Engineer: The target is D-ribose pyranase from Proteus mirabilis: MKKGVLLNSSISSVIARLGHTDKITIADAGLPIPSSVERIDLALTQGIPDFMSVLQTITHEMQVEAVMLAIEIKNINPLLFSEITRYLHLLEQQQKKPIEIIYVTHEEFKTQLPDNKAVIRTGECSPYANIVLFSGVTF

The starting binder is a nanobody: QLQLVESGGGLVQAGGSLRLSCTASGSTSRMGWFRQGPGKEREFVAVINVNSGSTYYVDSVKGRFTISRDNAKNTLYLQMNSLKSEDTAVYYCAAVALGGGEWYIYWGKGTRVTVSS

Predicted starting complex, target first:
């Protein structure tokens, strides 16, 4: 079996194929996902898996140089926003490279979804709980 | 729709303890505490994921404060130990819940904590 924490075969395949600046999205349970982009649906029921667990598991194996968030999360979901921003600071320390945070409107966030290599749907039931991860390089 | 009622605030000497409570009128997926000190913006304190039980704290309170929840009572707690004057603030309960078919964040009215030197 795999020795690392990321066991999901579909997600592992996507991460292994990422080039510099390619992107993937981790989504809440309600985000509309276009039929043109690969959907990796992890949602079992409300809250399972939660957004932070999926983010942490994926970023254990993915180098991240930038992320994109909907600006609405700051005021509408400050609990999750605080969790995400603290985690990104820890991830920067682990990677020893800065992570840029890009804010767009939720409508702009949805417009870019077809350009992602995959959208990973979680069981997260909270507003604007979506993040785009931009692939960096390890060298 | 969701109502949050905080209690347990008061005056306490530095080094002392307080336990805050927040009762929710319905089901929530995340609950947490924010605080607003005099002349400051509201800042994050702690959060608990109701489903997973995972918790997270701002660095300034880590090791001193403990967030917990009684699921049967829909009640969130914040145990505050080793209080410092900089912990003086109005403490607000926040929760994520379903309202009218959409997920929202709801806020309590706050409970005042004053830490005297």
């Amino acid at each position: 079996m795999k020795k690392g924490v990321l066991l999901n075969s579909s997600i592992s395949s996507v991460i292994a194929r990422l080039g510099h600046t390619d992107k993937i999205t981790i989504a809440d349970a309600g985000l509309p996902i276009p039929s043109s982009v690969e959907r990796i649906d992890l949602a079992l029921t409300q809250g399972i898996p939660d957004f932070m667990s999926v983010l942490q598991t994926i970023t254990h194996e993915m180098q991240v140089e930038a992320v994109m968030l909907a600006i609405e999360i700051k005021n509408i979901n400050p609990l999750l926003f605080s969790e995400i921003t603290r985690y990104l600071h820890l991830l920067e320390q682990q990677q020893k490279k800065p992570i840029e945070i890009i804010y767009v409107t939720h409508e702009e966030f949805k417009t870019q979804l077809p350009d992602n290599k995959a959208v990973i749907r979680t069981g997260e039931c909270s507003p604007y709980a979506n993040i785009v991860l931009f692939s960096g390089v390890t060298f | 729709q969701l109502q949050l009622v905080e209690s347990g605030g008061g005056l306490v000497q530095a080094g002392g303890s307080l336990r805050l409570s927040c009762t929710a009128s319905g089901s929530t997926s995340r609950m947490g505490w924010f605080r607003q000190g005099p002349g400051k913006e509201r800042e994050f304190v702690a959060v608990i994921n109701v489903n997973s039980g995972s918790t997270y704290y701002v660095d300034s309170v880590k090791g001193r404060f403990t967030i917990s929840r009684d699921n049967a009572k829909n009640t969130l707690y914040l145990q505050m130990n080793s209080l410092k004057s900089e912990d003086t603030a109005v403490y607000y309960c926040a929760a994520v819940a379903l309202g009218g078919g959409e997920w929202y964040i709801y806020w309590g009215k706050g409970t005042r904590v004053t830490v005297s030197s």

Where do they meet?

Analyst: All structures and binding effects here are predicted, not measured. Numbering is sequential along each chain, not an antibody scheme. Binder F34, F44, V47, I105 and W107 gather around the target's helical P78 and L79. Binder R30 forms salt bridges with target D50, E83 and E124, while binder Y56 and D59 engage target R86.

Engineer: How does binder S to F at position 29 look? The serine hydrogen-bonds to the backbone of target C125.

Analyst: Poor; predicted binding deteriorates, with no reliable pose. Phenylalanine cannot make that hydrogen bond, which may contribute.

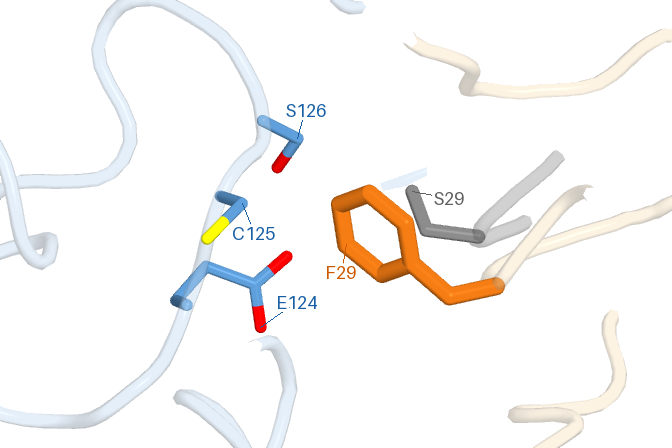
S to F at position 29 by target E124, C125 and S126, with the old side chain gray, the new orange and target residues blue. These views use one predicted model apiece and draw its polar contacts as dashes; the text goes by what most predictions agree on, which may be fewer bonds.

Engineer: Binder V96 rests against target S126. Should V to F at position 96 worry me?

Analyst: No, predicted binding stays about the same. The ring reaches target N77, P78, L79 and P127, but binder R30 loses its bridge to D50 and binder W107 leaves P78, perhaps cancelling the gain. The start remains the current lead.

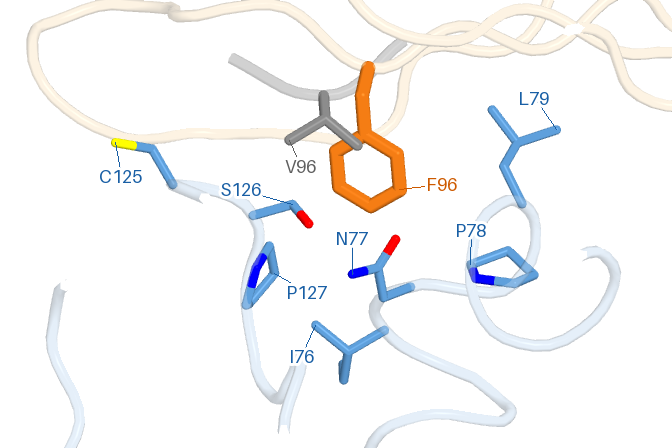
V to F at position 96, with target N77, P78, L79 and P127.

Engineer: Binder G32 grazes target L79. Does G to Y at position 32 retain, exceed or fall short of the current lead's binding?

Analyst: It is predicted to fall far short, with no dependable placement. There is probably no room for a ring here.

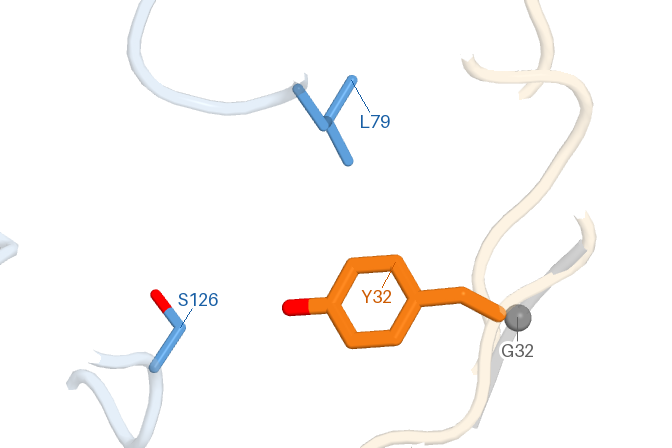
G to Y at position 32, with target L79 and S126 and the old binder laid onto the new pose.

Engineer: Binder W103 lies against target Q46 and C125. With W to Y at position 103, is binding stronger or weaker?

Analyst: Neither; it is modelled as about equal, so tryptophan stays. The smaller ring keeps C125 but loses Q46, and shifting contacts elsewhere may compensate.

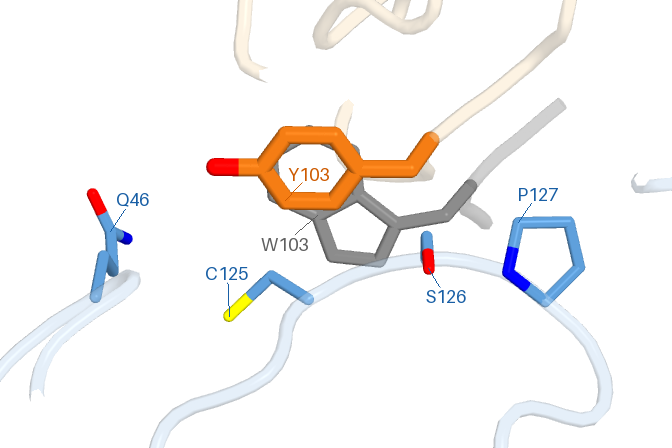
W to Y at position 103, with target Q46 and C125.

Engineer: How does R to Y at position 30 look? The arginine pairs with target D50, E83 and E124.

Analyst: Very poor; computed binding drops sharply and the pose is uncertain. That acidic cluster probably needs a positive partner, which tyrosine cannot supply.

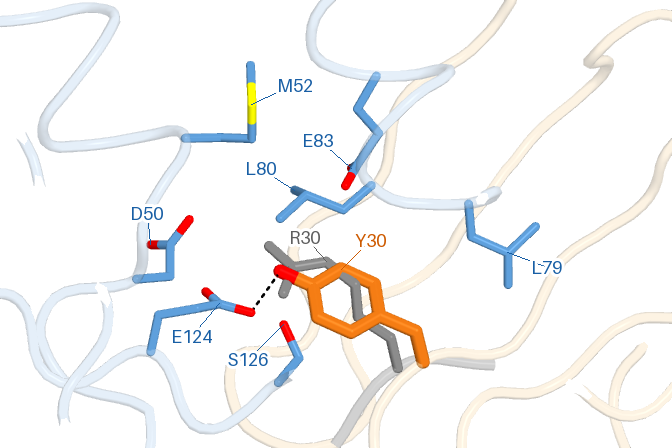
R to Y at position 30, with target D50, E83 and E124.

Engineer: Binder N51 only brushes target Q46 and G47. Is N to Y at position 51 cause for concern?

Analyst: No, it is predicted to enhance binding, and becomes the current lead. Tyrosine settles against both loop residues, probably because its ring spans a gap that asparagine leaves open.

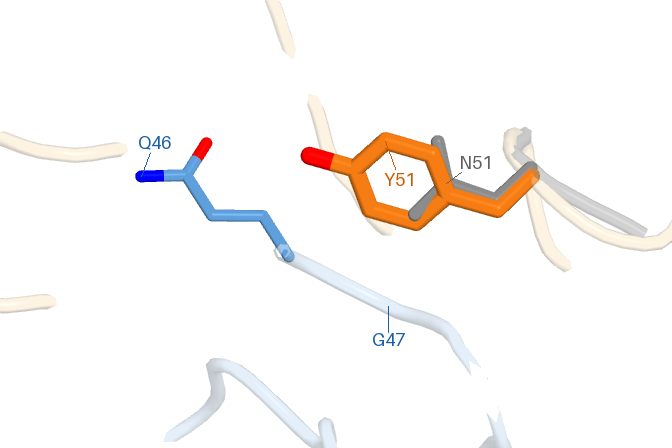
N to Y at position 51, with target Q46 and G47.

Engineer: Binder Y56 now hydrogen-bonds to target Q56 and leans on E83. Does Y to K at position 56 match, beat or trail the current lead?

Analyst: It trails far behind in predicted binding, without a trustworthy pose. A positive charge near E83 apparently cannot replace the ring and its hydroxyl.

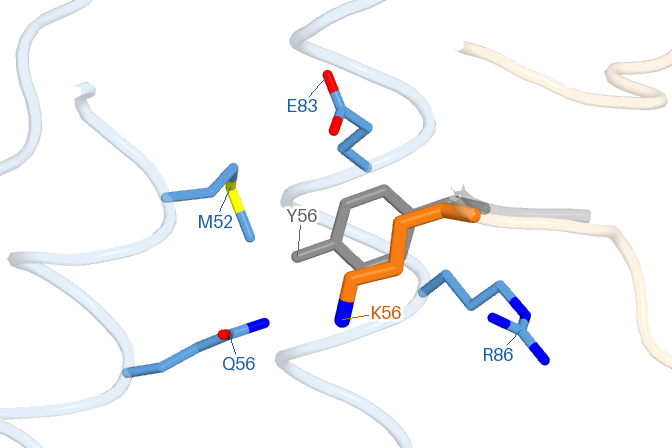
Y to K at position 56, with target Q56, E83 and R86.

Engineer: Take Y to N at position 51, W to Y at position 103 and I to E at position 105. The old residues touch target Q46 and G47; C125 and S126; and I76, P78 and L79, respectively. Stronger or weaker?

Analyst: Much weaker in the prediction, with no settled pose. Reverting position 51 undoes a gain, and glutamate may suit the hydrophobic patch poorly, but this variant isolates neither effect.

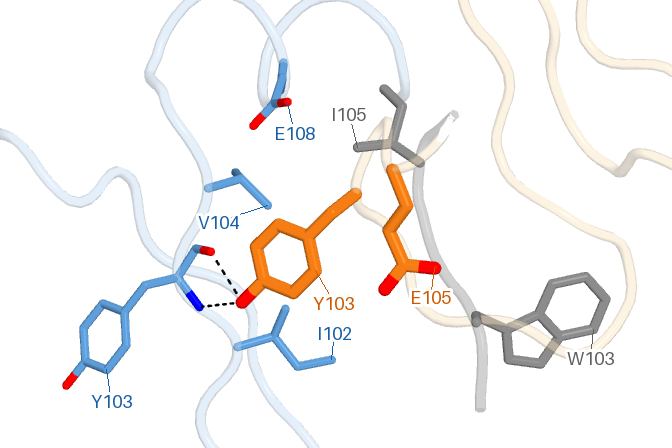
W to Y at position 103 and I to E at position 105, with target I102, Y103, V104 and E108 and the old binder laid onto the new pose.

Engineer: How does I to K at position 105 look alone? The isoleucine covers target I76, P78 and L79.

Analyst: Very poor; expected binding falls steeply, and no convincing pose emerges. Burying a charge against those nonpolar residues is probably costly.

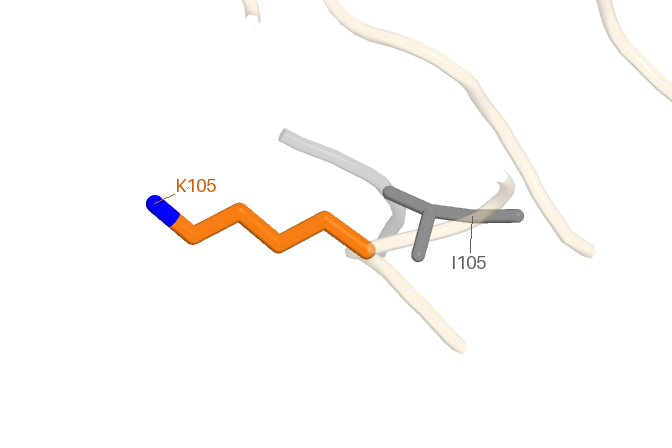
I to K at position 105, with the old binder laid onto the new pose and no target residue close enough to draw.

Engineer: Binder R30 still bridges target D50, E83 and E124. Should I worry about R to K at position 30?

Analyst: Yes, binding is predicted to worsen greatly, and placement is unreliable. Charge alone seems insufficient: arginine's broad guanidinium group can engage several carboxylates more readily than lysine's amine.

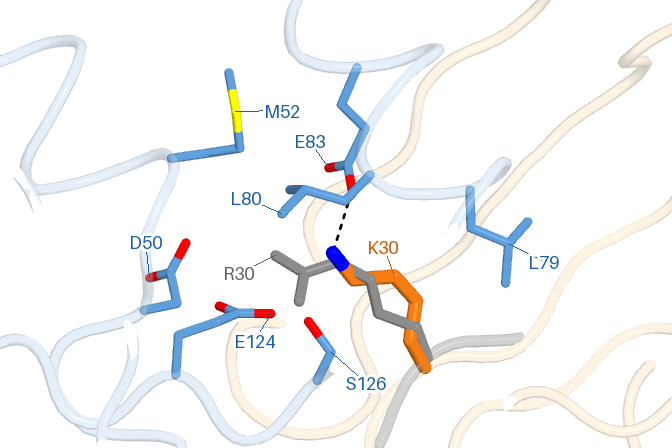
R to K at position 30, with target D50, E83 and E124.

Engineer: Does V to L at position 96, where valine meets target S126, retain, exceed or fall short of the current lead's binding?

Analyst: It slightly exceeds it in the prediction and is carried forward. Leucine keeps S126 and adds P127, while binder S52 meets target D50. Hydrogen bonds from binder S29 and Y56 disappear, so, as with phenylalanine, extra reach seems to cost something elsewhere.

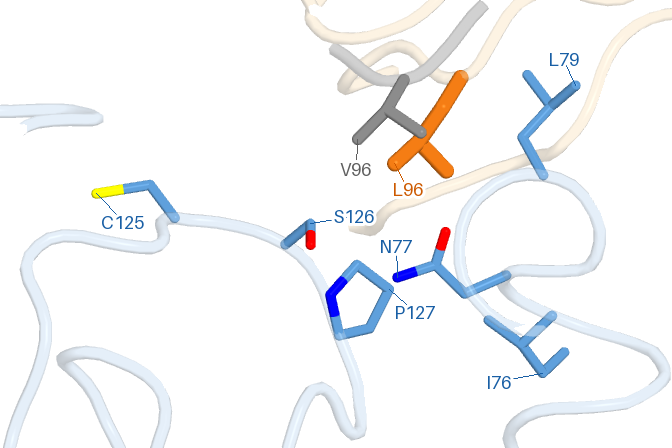
V to L at position 96, with target S126 and P127.

Engineer: Consider S to K at position 29, Y to G at position 51 and I to N at position 105. Binder S29 now has no stable partner, Y51 touches target Q46 and G47, and I105 touches P78 and L79. Stronger or weaker?

Analyst: Neither; predicted binding is about equal, and the current lead stands. Lysine skims G47 and glycine loses the loop. Asparagine sits against target N77 and P78, hydrogen-bonding to N77 and the I76 backbone. Gains and losses may balance.

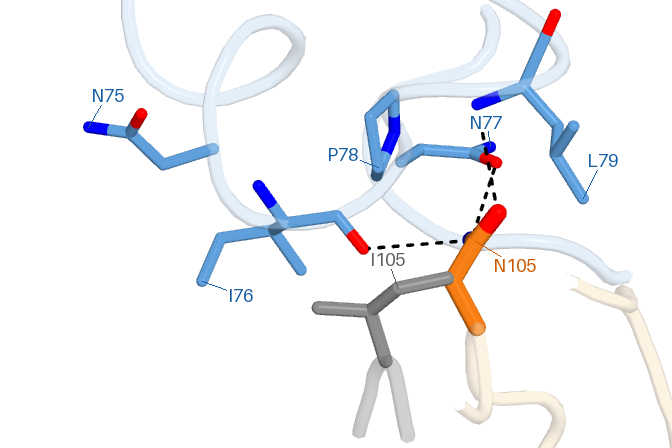
I to N at position 105, with target I76, N77 and P78.

Engineer: How do V to L at position 47, L to Y at position 98 and I to N at position 105 look together? Binder V47 contacts target L79 and E83, L98 has no lasting contact, and I105 meets P78 and L79.

Analyst: Poor; modelled binding deteriorates, so the variant is dropped. Leucine adds target S82, tyrosine finds no steady partner, and asparagine keeps only P78. The contacts single out no cause.

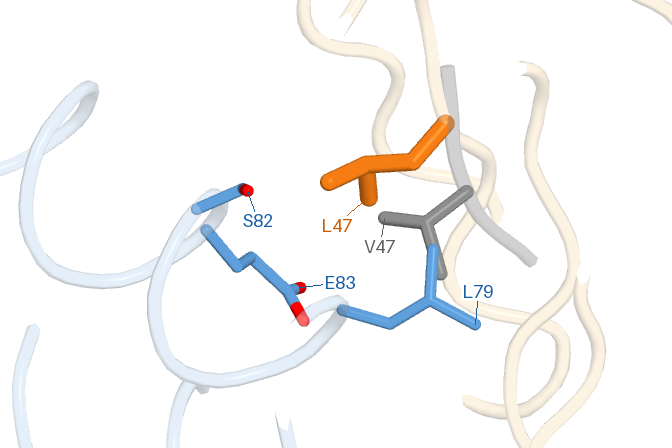
V to L at position 47, with target L79, S82 and E83.

Engineer: Now take L to Y at position 98, Y to K at position 104 and I to N at position 105. Of the old residues, only I105 consistently touches the target, at P78 and L79. Should I be concerned?

Analyst: No, binding is expected to improve, and this becomes the current lead. Binder N105 keeps P78, while Y98 and K104 make no stable contact, so the contacts leave the gain unexplained.

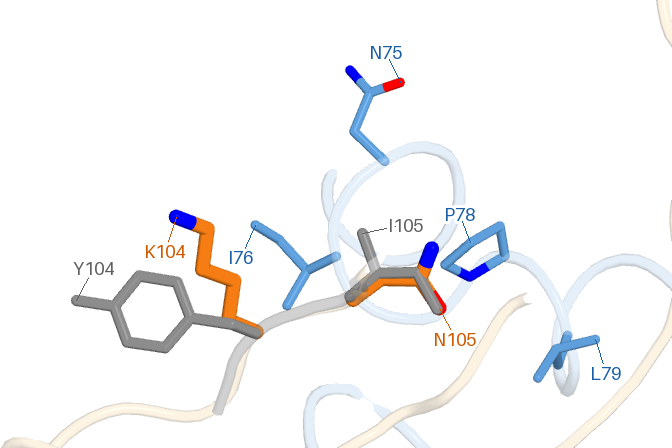
I to N at position 105 and Y to K at position 104, with target I76, P78 and L79.

Engineer: Does G to M at position 32, where glycine just reaches target L79, match, beat or trail the current lead?

Analyst: Its predicted binding trails badly, with no credible pose. As with tyrosine, crowding is the likely problem, even for a flexible side chain.

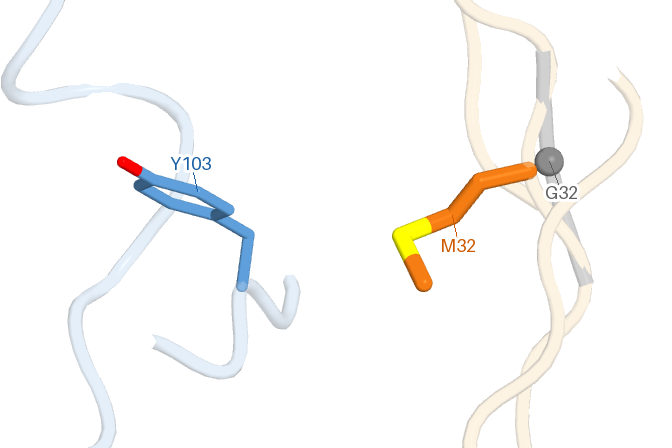
G to M at position 32, with target Y103 and the old binder laid onto the new pose.

Engineer: Take V to L at position 47 alone, with valine against target L79 and E83. Stronger or weaker?

Analyst: Much stronger by prediction, making it the current lead. Leucine lies against target S82 and E83, binder R30 regains its bridge to D50, and binder N49 gains a hydrogen bond to E83. The longer side chain may seat its neighbours better against these acids. Only K104 separates this from the earlier, losing L47 variant, so that mutation appears to matter despite lacking steady contact.

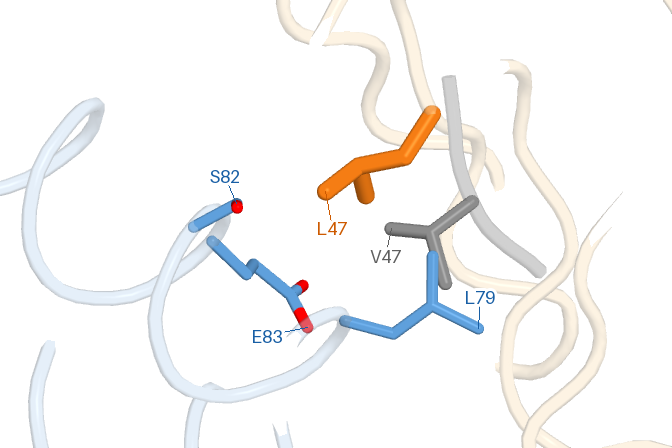
V to L at position 47, with target L79, S82 and E83.

Engineer: Binder N49 hydrogen-bonds to target D50 and E83 and rests on E83. How does N to Y at position 49 look?

Analyst: Very poor; predicted binding declines steeply and the pose is unresolved. A bulky ring probably disrupts this compact polar network.

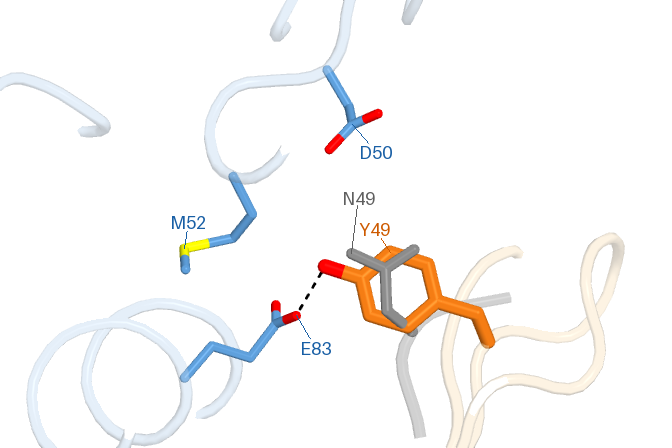
N to Y at position 49, with target D50, M52 and E83.

Engineer: Should N to K at position 49, replacing the same partner of D50 and E83, worry me?

Analyst: Yes, binding is predicted to be far worse. Lysine forms salt bridges with both acids, but binder R30 loses its bridge to D50 and its packing against E83. The two positive residues may compete for the same partners.

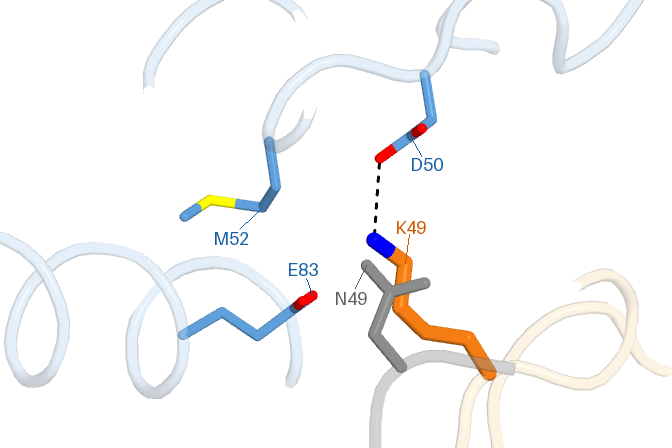
N to K at position 49, with target D50, M52 and E83.

Engineer: Which variant ranks best overall?

Analyst: The one carrying L47, Y51, L96, Y98, K104 and N105, predicted to bind far better than the start: QLQLVESGGGLVQAGGSLRLSCTASGSTSRMGWFRQGPGKEREFVALINVYSGSTYYVDSVKGRFTISRDNAKNTLYLQMNSLKSEDTAVYYCAALAYGGGEWKNYWGKGTRVTVSS

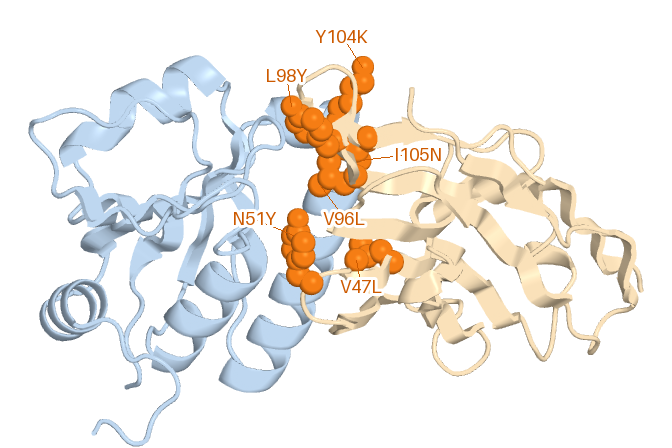
The final complex, with the target pale blue, the binder pale orange and side chains that differ from the start as orange spheres.

Engineer: What does this target want from a binder?

Analyst: The predictions favor arginine at binder position 30 facing target D50, E83 and E124, supported by a small, neutral asparagine at 49. They favor leucine at 47 against target S82 and E83, at least alongside K104, and slightly prefer leucine at 96 by target S126. Tyrosine suits position 51, where it ends up against target D50, and position 56, along target E83, R86, Y87 and L90.

Binder F34 and W107 cover target P78, and F44 and D59 meet R86, though no variant tests them. Position 105 accommodates an uncharged isoleucine or asparagine beside target P78 and L79. The predictions disfavor lysine and possibly glutamate there, bulk at 32, phenylalanine at 29, tyrosine at 30 or 49, and lysine at 30, 49 or 56, however inviting the nearby acids look.